# Reshaping a helical minibinder against flavodoxin

The binder covers a patch of flavodoxin, from a Terrabacteria group organism, where glycine- and serine-bearing loops run between aromatic side chains and a polar helix face. Two helices of the 81-residue binder lie across it. Every statement about binding here rests on computed structures and computed outcomes, with no experiment behind it.

Target sequence: MAKVAIVYWSGSGNTEAMAQAVEEGAKAAGAETTLSFVSDTTASDVAAYDHIILGCPAMGNEELEEYEFEPFFEELLPQLKGKVVAIFGSYAWNQGDWIENWKKRFDEAGIKLAADPVKAYSYPDDDALEACKKLGETVAKA

Starting binder: SKEREKRIEAEFLRKYKEIFRKYYPENKKIMKLNRKYMKMKATEEVEKKLKEFKGQYKKLQDEEQKEIDALVAEYLRKLAQ

This is the structural model for those sequences.
Amino acid sequence: MAKVAIVYWSGSGNTEAMAQAVEEGAKAAGAETTLSFVSDTTASDVAAYDHIILGCPAMGNEELEEYEFEPFFEELLPQLKGKVVAIFGSYAWNQGDWIENWKKRFDEAGIKLAADPVKAYSYPDDDALEACKKLGETVAKA
Amino acid sequence: SKEREKRIEAEFLRKYKEIFRKYYPENKKIMKLNRKYMKMKATEEVEKKLKEFKGQYKKLQDEEQKEIDALVAEYLRKLAQ
């Protein structure tokens, strides 16, 4: 039985809704899950998991949230090599390019994501929530 | 011109941050309550509270997105001039 850490930051609740759907999918696949807002955990605690799913919306000009999520991610990233990792998030106004920039940081660190990132415009619709459940399932079964 | 577009984008991003800061305190409060209740044993009262939070989320998200959409429309119009 896989143990899956799901960690997210959310400003408007959109990414939180996605995170809940990710957890639902991982649980349905038989995983034991921990769902944490980023300020309620640490990079050290998350790095103890072999299956990790990270969520953060697009902020500013296609960036991760800078005060809580970015410092957490910078500390976590070097510890993710060899682990099952996936990402998700929401965007409010542009084409959702932040998530490709985020993926490039994994590529540069030598980490291949377990699945394509899941992105949603604004509040996730039913298709986006289903993609989030599938993401959780994929990481749980990897 | 690139300088005009950069100035228009900078104004947009500043106003976008103002919208975020307007809604974030209440969004944060509701998210914290929602997370607390989601960890509690499922009772009729807990489920009623979660439904109330979902309604509050939806209302705030609709209001915030309306402001963002209006700002994006203004931004695109200025770029087209």

Each variant is made from, and compared with, the reference, meaning the best design so far. Residues belong to the binder unless marked as the target's.

## Variant 1

Phe20 rests against target Trp9, Gly11 and Met59, and Met38 against target Gln20. Does a variant with Phe20 to His and Met38 to Arg retain, exceed or fall short of the reference's binding?

Prediction: It falls short. No reliable bound arrangement emerges. Histidine may be too polar for this greasy patch, though the replacements cannot be judged separately.

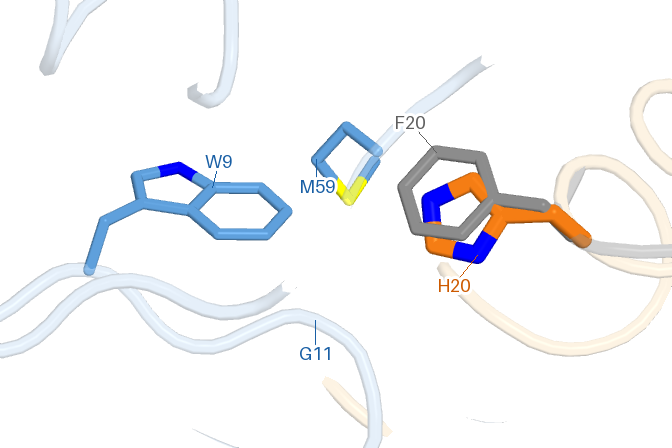
Phe20 (gray) to His (orange), overlaid on the reference pose, with target Trp9, Gly11 and Met59 (blue). Throughout, dashed lines are the polar contacts of just the one model drawn; some don't hold up in repeat predictions, and the text doesn't count them.

## Variant 2

Leu13 grazes target Asn61 and Trp93, while Met31 nestles against target Ser10, Gly11, Gly13 and Glu16. How does binding shift, if at all, with Leu13 to His and Met31 to Tyr?

Prediction: It shifts downward. The binder's placement becomes uncertain. A rigid tyrosine ring may crowd the loop that flexible methionine follows.

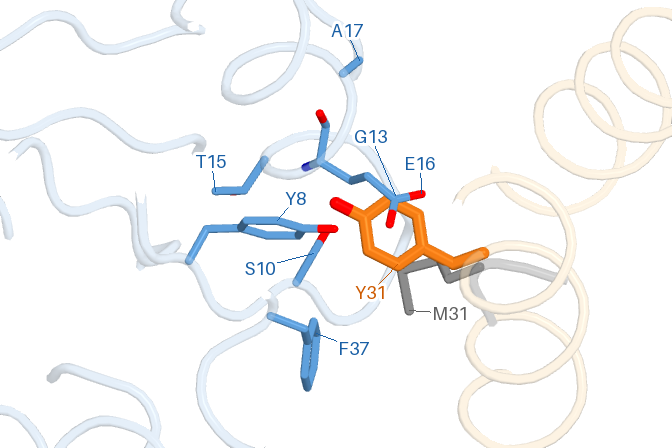
Met31 to Tyr, overlaid on the reference pose, near target Ser10, Gly13, Glu16 and Phe37.

## Variant 3

Phe20 lies against target Trp9, Gly11 and Met59, and Glu64 hydrogen-bonds to target Ser12. Is binding lost with Phe20 to Tyr and Glu64 to Leu?

Prediction: Yes, binding declines. The new contacts cannot be established. Burying tyrosine's hydroxyl could be costly, as could putting leucine beside a polar loop.

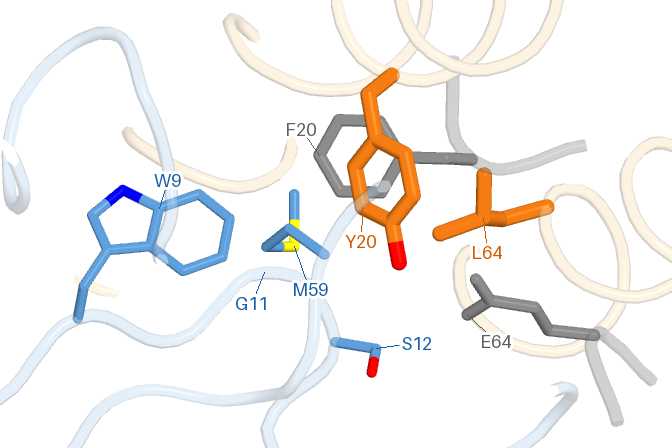
Phe20 to Tyr and Glu64 to Leu, with target Trp9, Gly11, Ser12 and Met59.

## Variant 4

Phe12 leans on target Trp93, and Met31 on the target's Ser10 loop and Glu16. Does binding survive Phe12 to Tyr and Met31 to Glu intact?

Prediction: No, it weakens greatly. The complex has no dependable geometry, and repulsion between Glu31 and target Glu16 is a plausible cause.

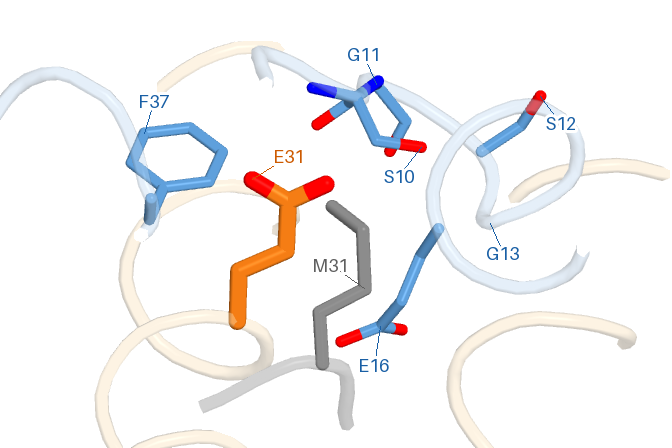
Met31 to Glu, with target Ser10, Gly13, Glu16 and Phe37.

## Variant 5

Met31 covers the target's Ser10 loop, while Gln65 hydrogen-bonds to target Tyr121, Ser122 and the Ala92 backbone. Suppose someone made the replacements Met31 to Lys and Gln65 to Leu. Would that upgrade binding?

Prediction: No, it is a downgrade. How the variant sits is unclear, but lysine may bury a charge, and leucine's side chain cannot form hydrogen bonds.

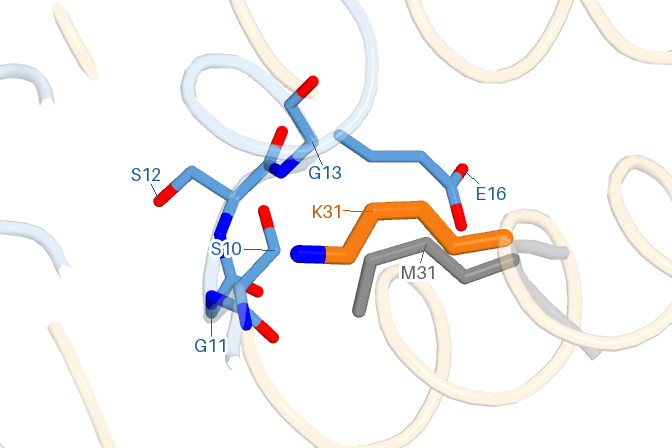
Met31 to Lys, overlaid on the reference pose, near target Ser10, Gly11, Gly13 and Glu16.

## Variant 6

On the second helix, Glu64 hydrogen-bonds to target Ser12, and Gln65 to target Ala92, Tyr121 and Ser122. With Glu64 to Ser and Gln65 to Tyr, does binding match, exceed or fall short of the reference's?

Prediction: It roughly matches, and the reference stays. Ser64 makes no lasting contact, while Tyr65 meets target Ala92 and bonds to target Ser122. New packing elsewhere, including Ile68 against target Trp93, may offset the lost bonds.

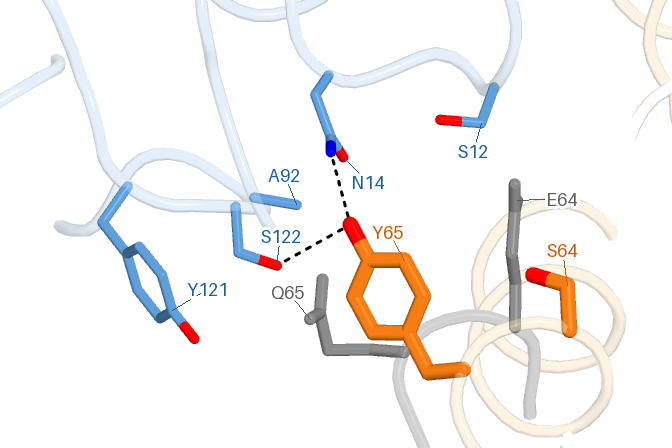
Gln65 to Tyr and Glu64 to Ser, with target Ser12, Ala92, Tyr121 and Ser122.

## Variant 7

Earlier in that helix, Lys54 has no steady target partner, while Tyr57 touches target Gly13 and hydrogen-bonds to target Glu16. How, if at all, do Lys54 to Gln and Tyr57 to Leu shift binding?

Prediction: It shifts sharply upward, and this becomes the reference. Gln54 only brushes target Gln20, and Leu57 skims target Ser12, Gly13 and Glu16. Lys58 now meets target Tyr123, but some polar links disappear. Removing the bulky ring may let the helix settle better, although the contacts do not explain so large a gain.

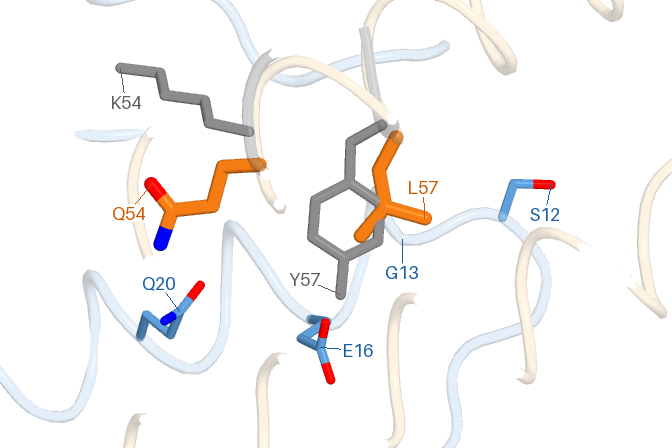
Tyr57 to Leu and Lys54 to Gln, with target Ser12, Gly13, Glu16 and Gln20.

## Variant 8

On the first helix, Phe20 presses against target Trp9 and Met59, and Asn34 hydrogen-bonds to target Glu16. Is binding lost with Phe20 to Leu and Asn34 to Arg?

Prediction: Yes, it declines steeply. Arg34 forms a salt bridge with target Glu16 and bonds to target Gln20, but Leu20 scarcely reaches target Met59. The added polar links apparently cannot make up for the missing ring.

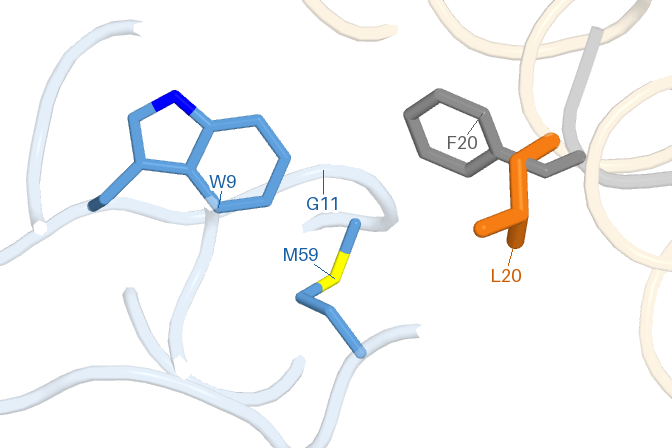
Phe20 to Leu, with target Trp9, Gly11 and Met59.

## Variant 9

Glu9 just reaches target Asn61, while Met38 lies against target Gln20 and Leu35. Does binding survive Glu9 to Leu and Met38 to Arg intact?

Prediction: Yes, and it improves, so both are carried forward. Leu9 remains peripheral. Arg38 keeps contact with target Gln20 and adds a salt bridge to target Glu23. Both replacements make the binder less negative, which may suit this acidic surface. The result also points to His20 as the likelier liability in variant 1.

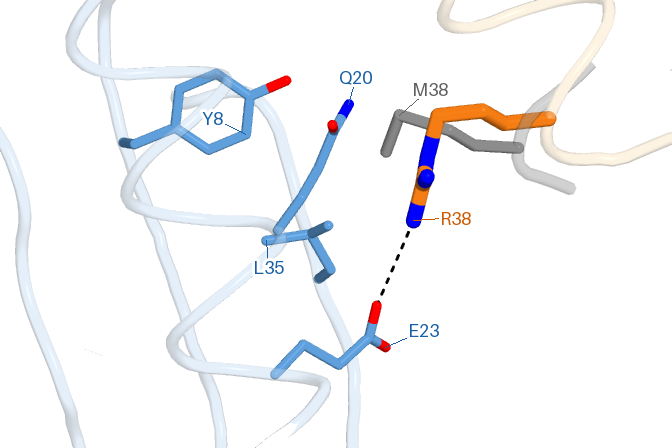
Met38 to Arg, with target Tyr8, Gln20, Glu23 and Leu35.

## Variant 10

Leu9 brushes target Asn61, and Tyr16 covers target Gly60 and Trp93. Would swapping Leu9 to Pro and Tyr16 to Lys be an upgrade for binding?

Prediction: No, a large downgrade. Pro9 has no stable contact, and Lys16 keeps only target Trp93. Proline probably disturbs the first helix, while lysine lacks tyrosine's broad packing face.

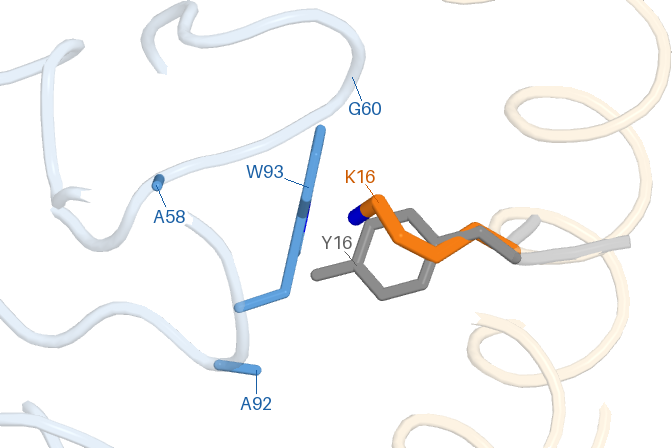
Tyr16 to Lys, with target Ala58, Gly60, Ala92 and Trp93.

## Variant 11

Asn27 hydrogen-bonds to the target's Gly11 backbone and touches its Ser12, while Tyr75 grazes target Trp93. Does a variant with Asn27 to Leu and Tyr75 to Trp retain, exceed or fall short of the reference's binding?

Prediction: It falls far short. Trp75 settles against target Trp93, and Leu27 still touches target Ser12, but the backbone bond is gone, as is Asn34's bond to target Glu16. Leucine may cover polar loop atoms without satisfying them.

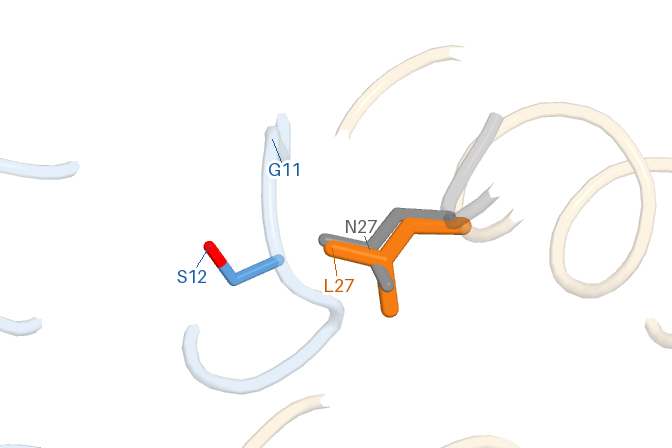
Asn27 to Leu, with target Gly11 and Ser12.

## Variant 12

Met31 fits against the target's Ser10 loop and Glu16, and Lys58 against target Tyr123. Which way, if any, does binding shift with Met31 to Glu and Lys58 to Gln?

Prediction: It shifts far downward. The binder cannot be placed reliably. Echoing variant 4, this suggests that an acid at position 31 is unwelcome, though neither variant isolates it.

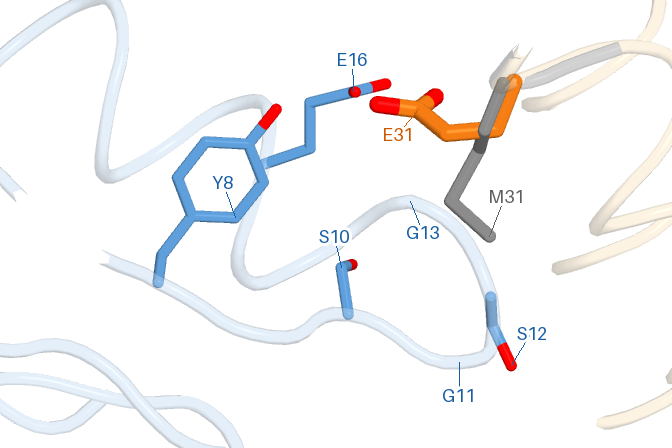
Met31 to Glu, overlaid on the reference pose, near target Ser10, Gly11, Gly13 and Glu16.

## Variant 13

Asn27 bonds to the target's Gly11 backbone, and Gln61 rests on target Asn14. Is binding lost with Asn27 to Ser and Gln61 to Ser?

Prediction: No, it is gained, making this the reference. Ser27 only skims target Gly11 and Ser12, while Ser61 hydrogen-bonds to target Asn14. Asn34 and Arg38 gain bonds to target Gln20, and Arg38 pairs with target Glu16. Shorter side chains may allow a closer fit.

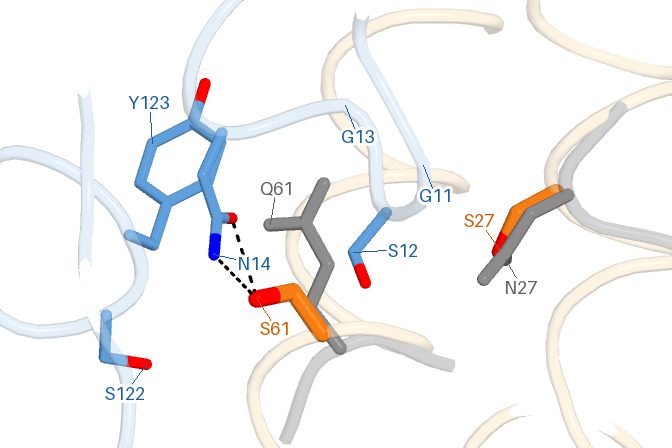
Gln61 to Ser and Asn27 to Ser, with target Gly11, Ser12 and Asn14.

## Variant 14

Gln65 hydrogen-bonds to target Ala92, Tyr121 and Ser122, and Asp69 to target Tyr121. Does binding survive Gln65 to Val and Asp69 to Phe intact?

Prediction: No, it weakens greatly. Val65 hardly reaches target Ala92, and Phe69 lies against target Trp93. Losing the hydrogen-bond network probably outweighs the new packing.

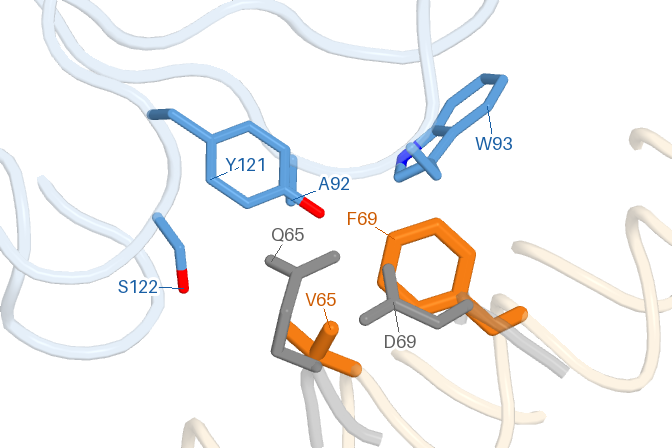
Gln65 to Val and Asp69 to Phe, with target Ala92, Trp93, Tyr121 and Ser122.

## Variant 15

Phe20 contacts target Trp9 and Met59, and Met31 lines the target's Ser10 loop. Suppose someone changed Phe20 to Ile and Met31 to His. Would that upgrade binding?

Prediction: No, it is a major downgrade. His31 bonds to the target's Gly11 backbone and touches its Gly13 and Glu16. Ile20 keeps only a glancing contact with target Met59. As with Leu20, lost aromatic packing is a likely cost.

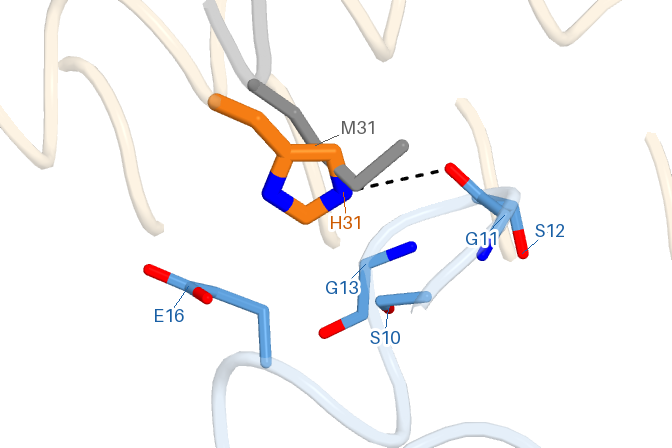
Met31 to His, with target Ser10, Gly11, Gly13 and Glu16.

## Variant 16

Asn34 hydrogen-bonds to target Glu16 and Gln20, and Asp69 to target Tyr121. With Asn34 to Thr and Asp69 to Ile, does binding match, exceed or fall short of the reference's?

Prediction: It about matches, and neither replacement is kept. Both new residues merely graze the former partners, while Arg38 switches to target Glu23 and Gln54 bonds to target Tyr123. The lost bonds seem replaceable, which suggests position 65 matters more in variant 14.

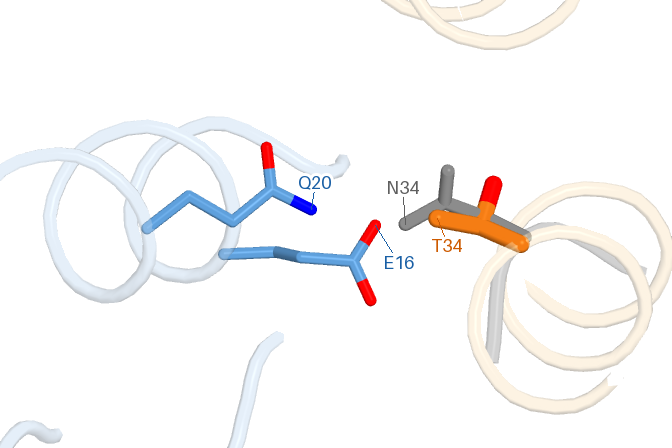
Asn34 to Thr, with target Glu16 and Gln20.

## Variant 17

Phe12 sits against target Trp93, and Leu13 against target Asn61. Does binding shift with Phe12 to Val and Leu13 to His?

Prediction: It shifts downward. Both new residues touch target Trp93, and His13 bonds to target Asn61. However, Tyr16 loses target Gly60 and Phe20 loses target Trp9, suggesting that the first helix sits less snugly.

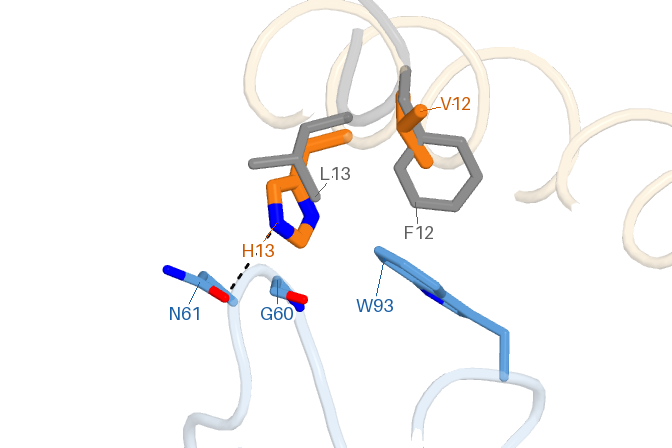
Leu13 to His and Phe12 to Val, with target Gly60, Asn61 and Trp93.

## Variant 18

Arg35 lies along target Phe37 and forms a salt bridge with target Asp40, while Ser61 bonds to target Asn14. Is binding lost with Arg35 to Tyr and Ser61 to Gln?

Prediction: Yes, it declines sharply. Tyr35 makes only faint contact with those partners. Gln61 touches target Asn14 and bonds to target Ser122, but the bonds from Asn34 and Arg38 to target Gln20 vanish. Lost charge and restored bulk may both contribute.

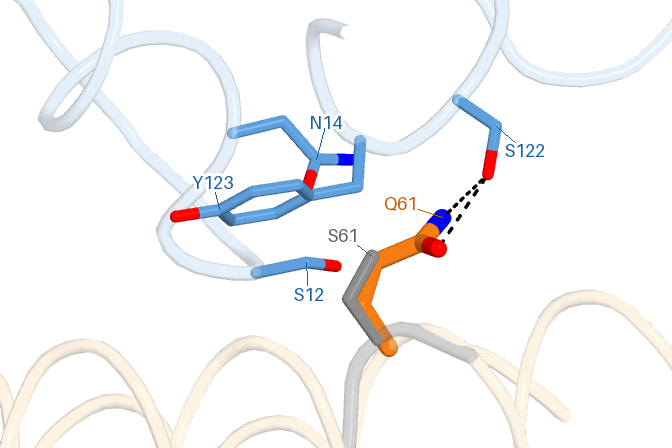
Ser61 to Gln, with target Ser12, Asn14, Ser122 and Tyr123.

## Variant 19

Met31 touches target Ser10, Gly11, Gly13 and Glu16, and Ile68 meets target Ala92. Does binding survive Met31 to Gln and Ile68 to Val intact?

Prediction: Yes, essentially intact, and the reference stays. Gln31 keeps similar packing and bonds to the target's Ser10 and Gly11 backbone. Val68 still meets target Ala92, though Arg35 loses its salt bridge. Glutamine probably fits because, like methionine, it is neutral and flexible.

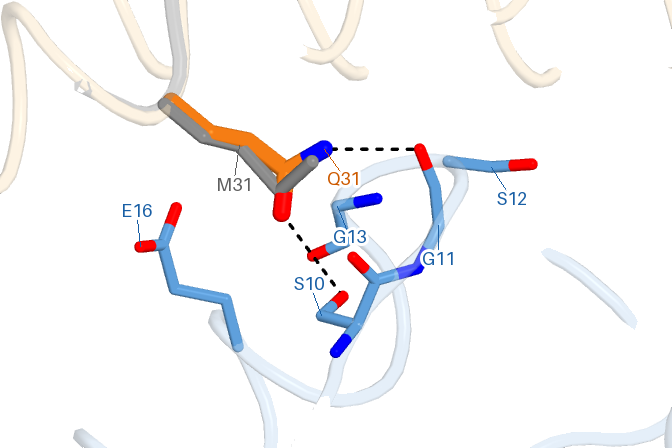
Met31 to Gln, with target Ser10, Gly11, Gly13 and Glu16.

## What does this target want from a binder?

The best design is variant 13, predicted to bind far better than the start. It carries Glu9 to Leu, Asn27 to Ser, Met38 to Arg, Lys54 to Gln, Tyr57 to Leu and Gln61 to Ser.

Final binder: SKEREKRILAEFLRKYKEIFRKYYPESKKIMKLNRKYRKMKATEEVEKKLKEFQGQLKKLSDEEQKEIDALVAEYLRKLAQ

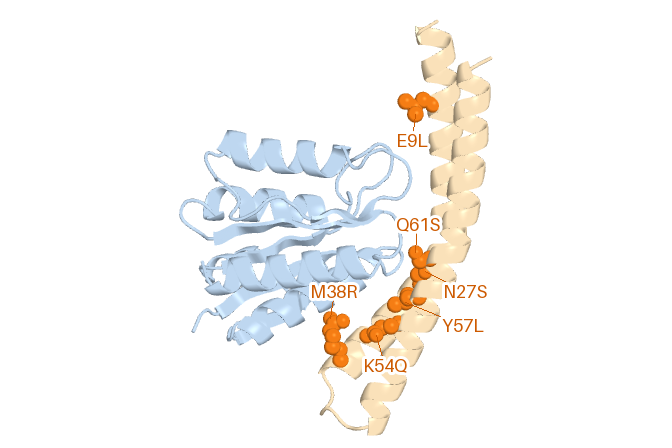
The final complex, with the target pale blue, the binder pale orange and side chains that differ from the start as orange spheres.

Because replacements come in pairs, preferences at single positions are inferences. The predictions favor an aromatic stripe on the first helix, with Phe12 and Tyr16 against target Trp93, and Phe20 against target Trp9 and Met59. Around the target's Ser10 loop, they favor methionine or glutamine at 31, small polar serines at 27 and 61, and Leu57 together with Gln54. Arginines at 35 and 38 appear to suit the target's acids, and position 65 seems to need a side chain able to hydrogen-bond to target Ser122. Positions 34, 64, 68 and 69 look more forgiving.

The predictions disfavor replacing Phe20, putting a charge or a ring at 31, placing aliphatic side chains at 27 or 65, and introducing proline into the first helix.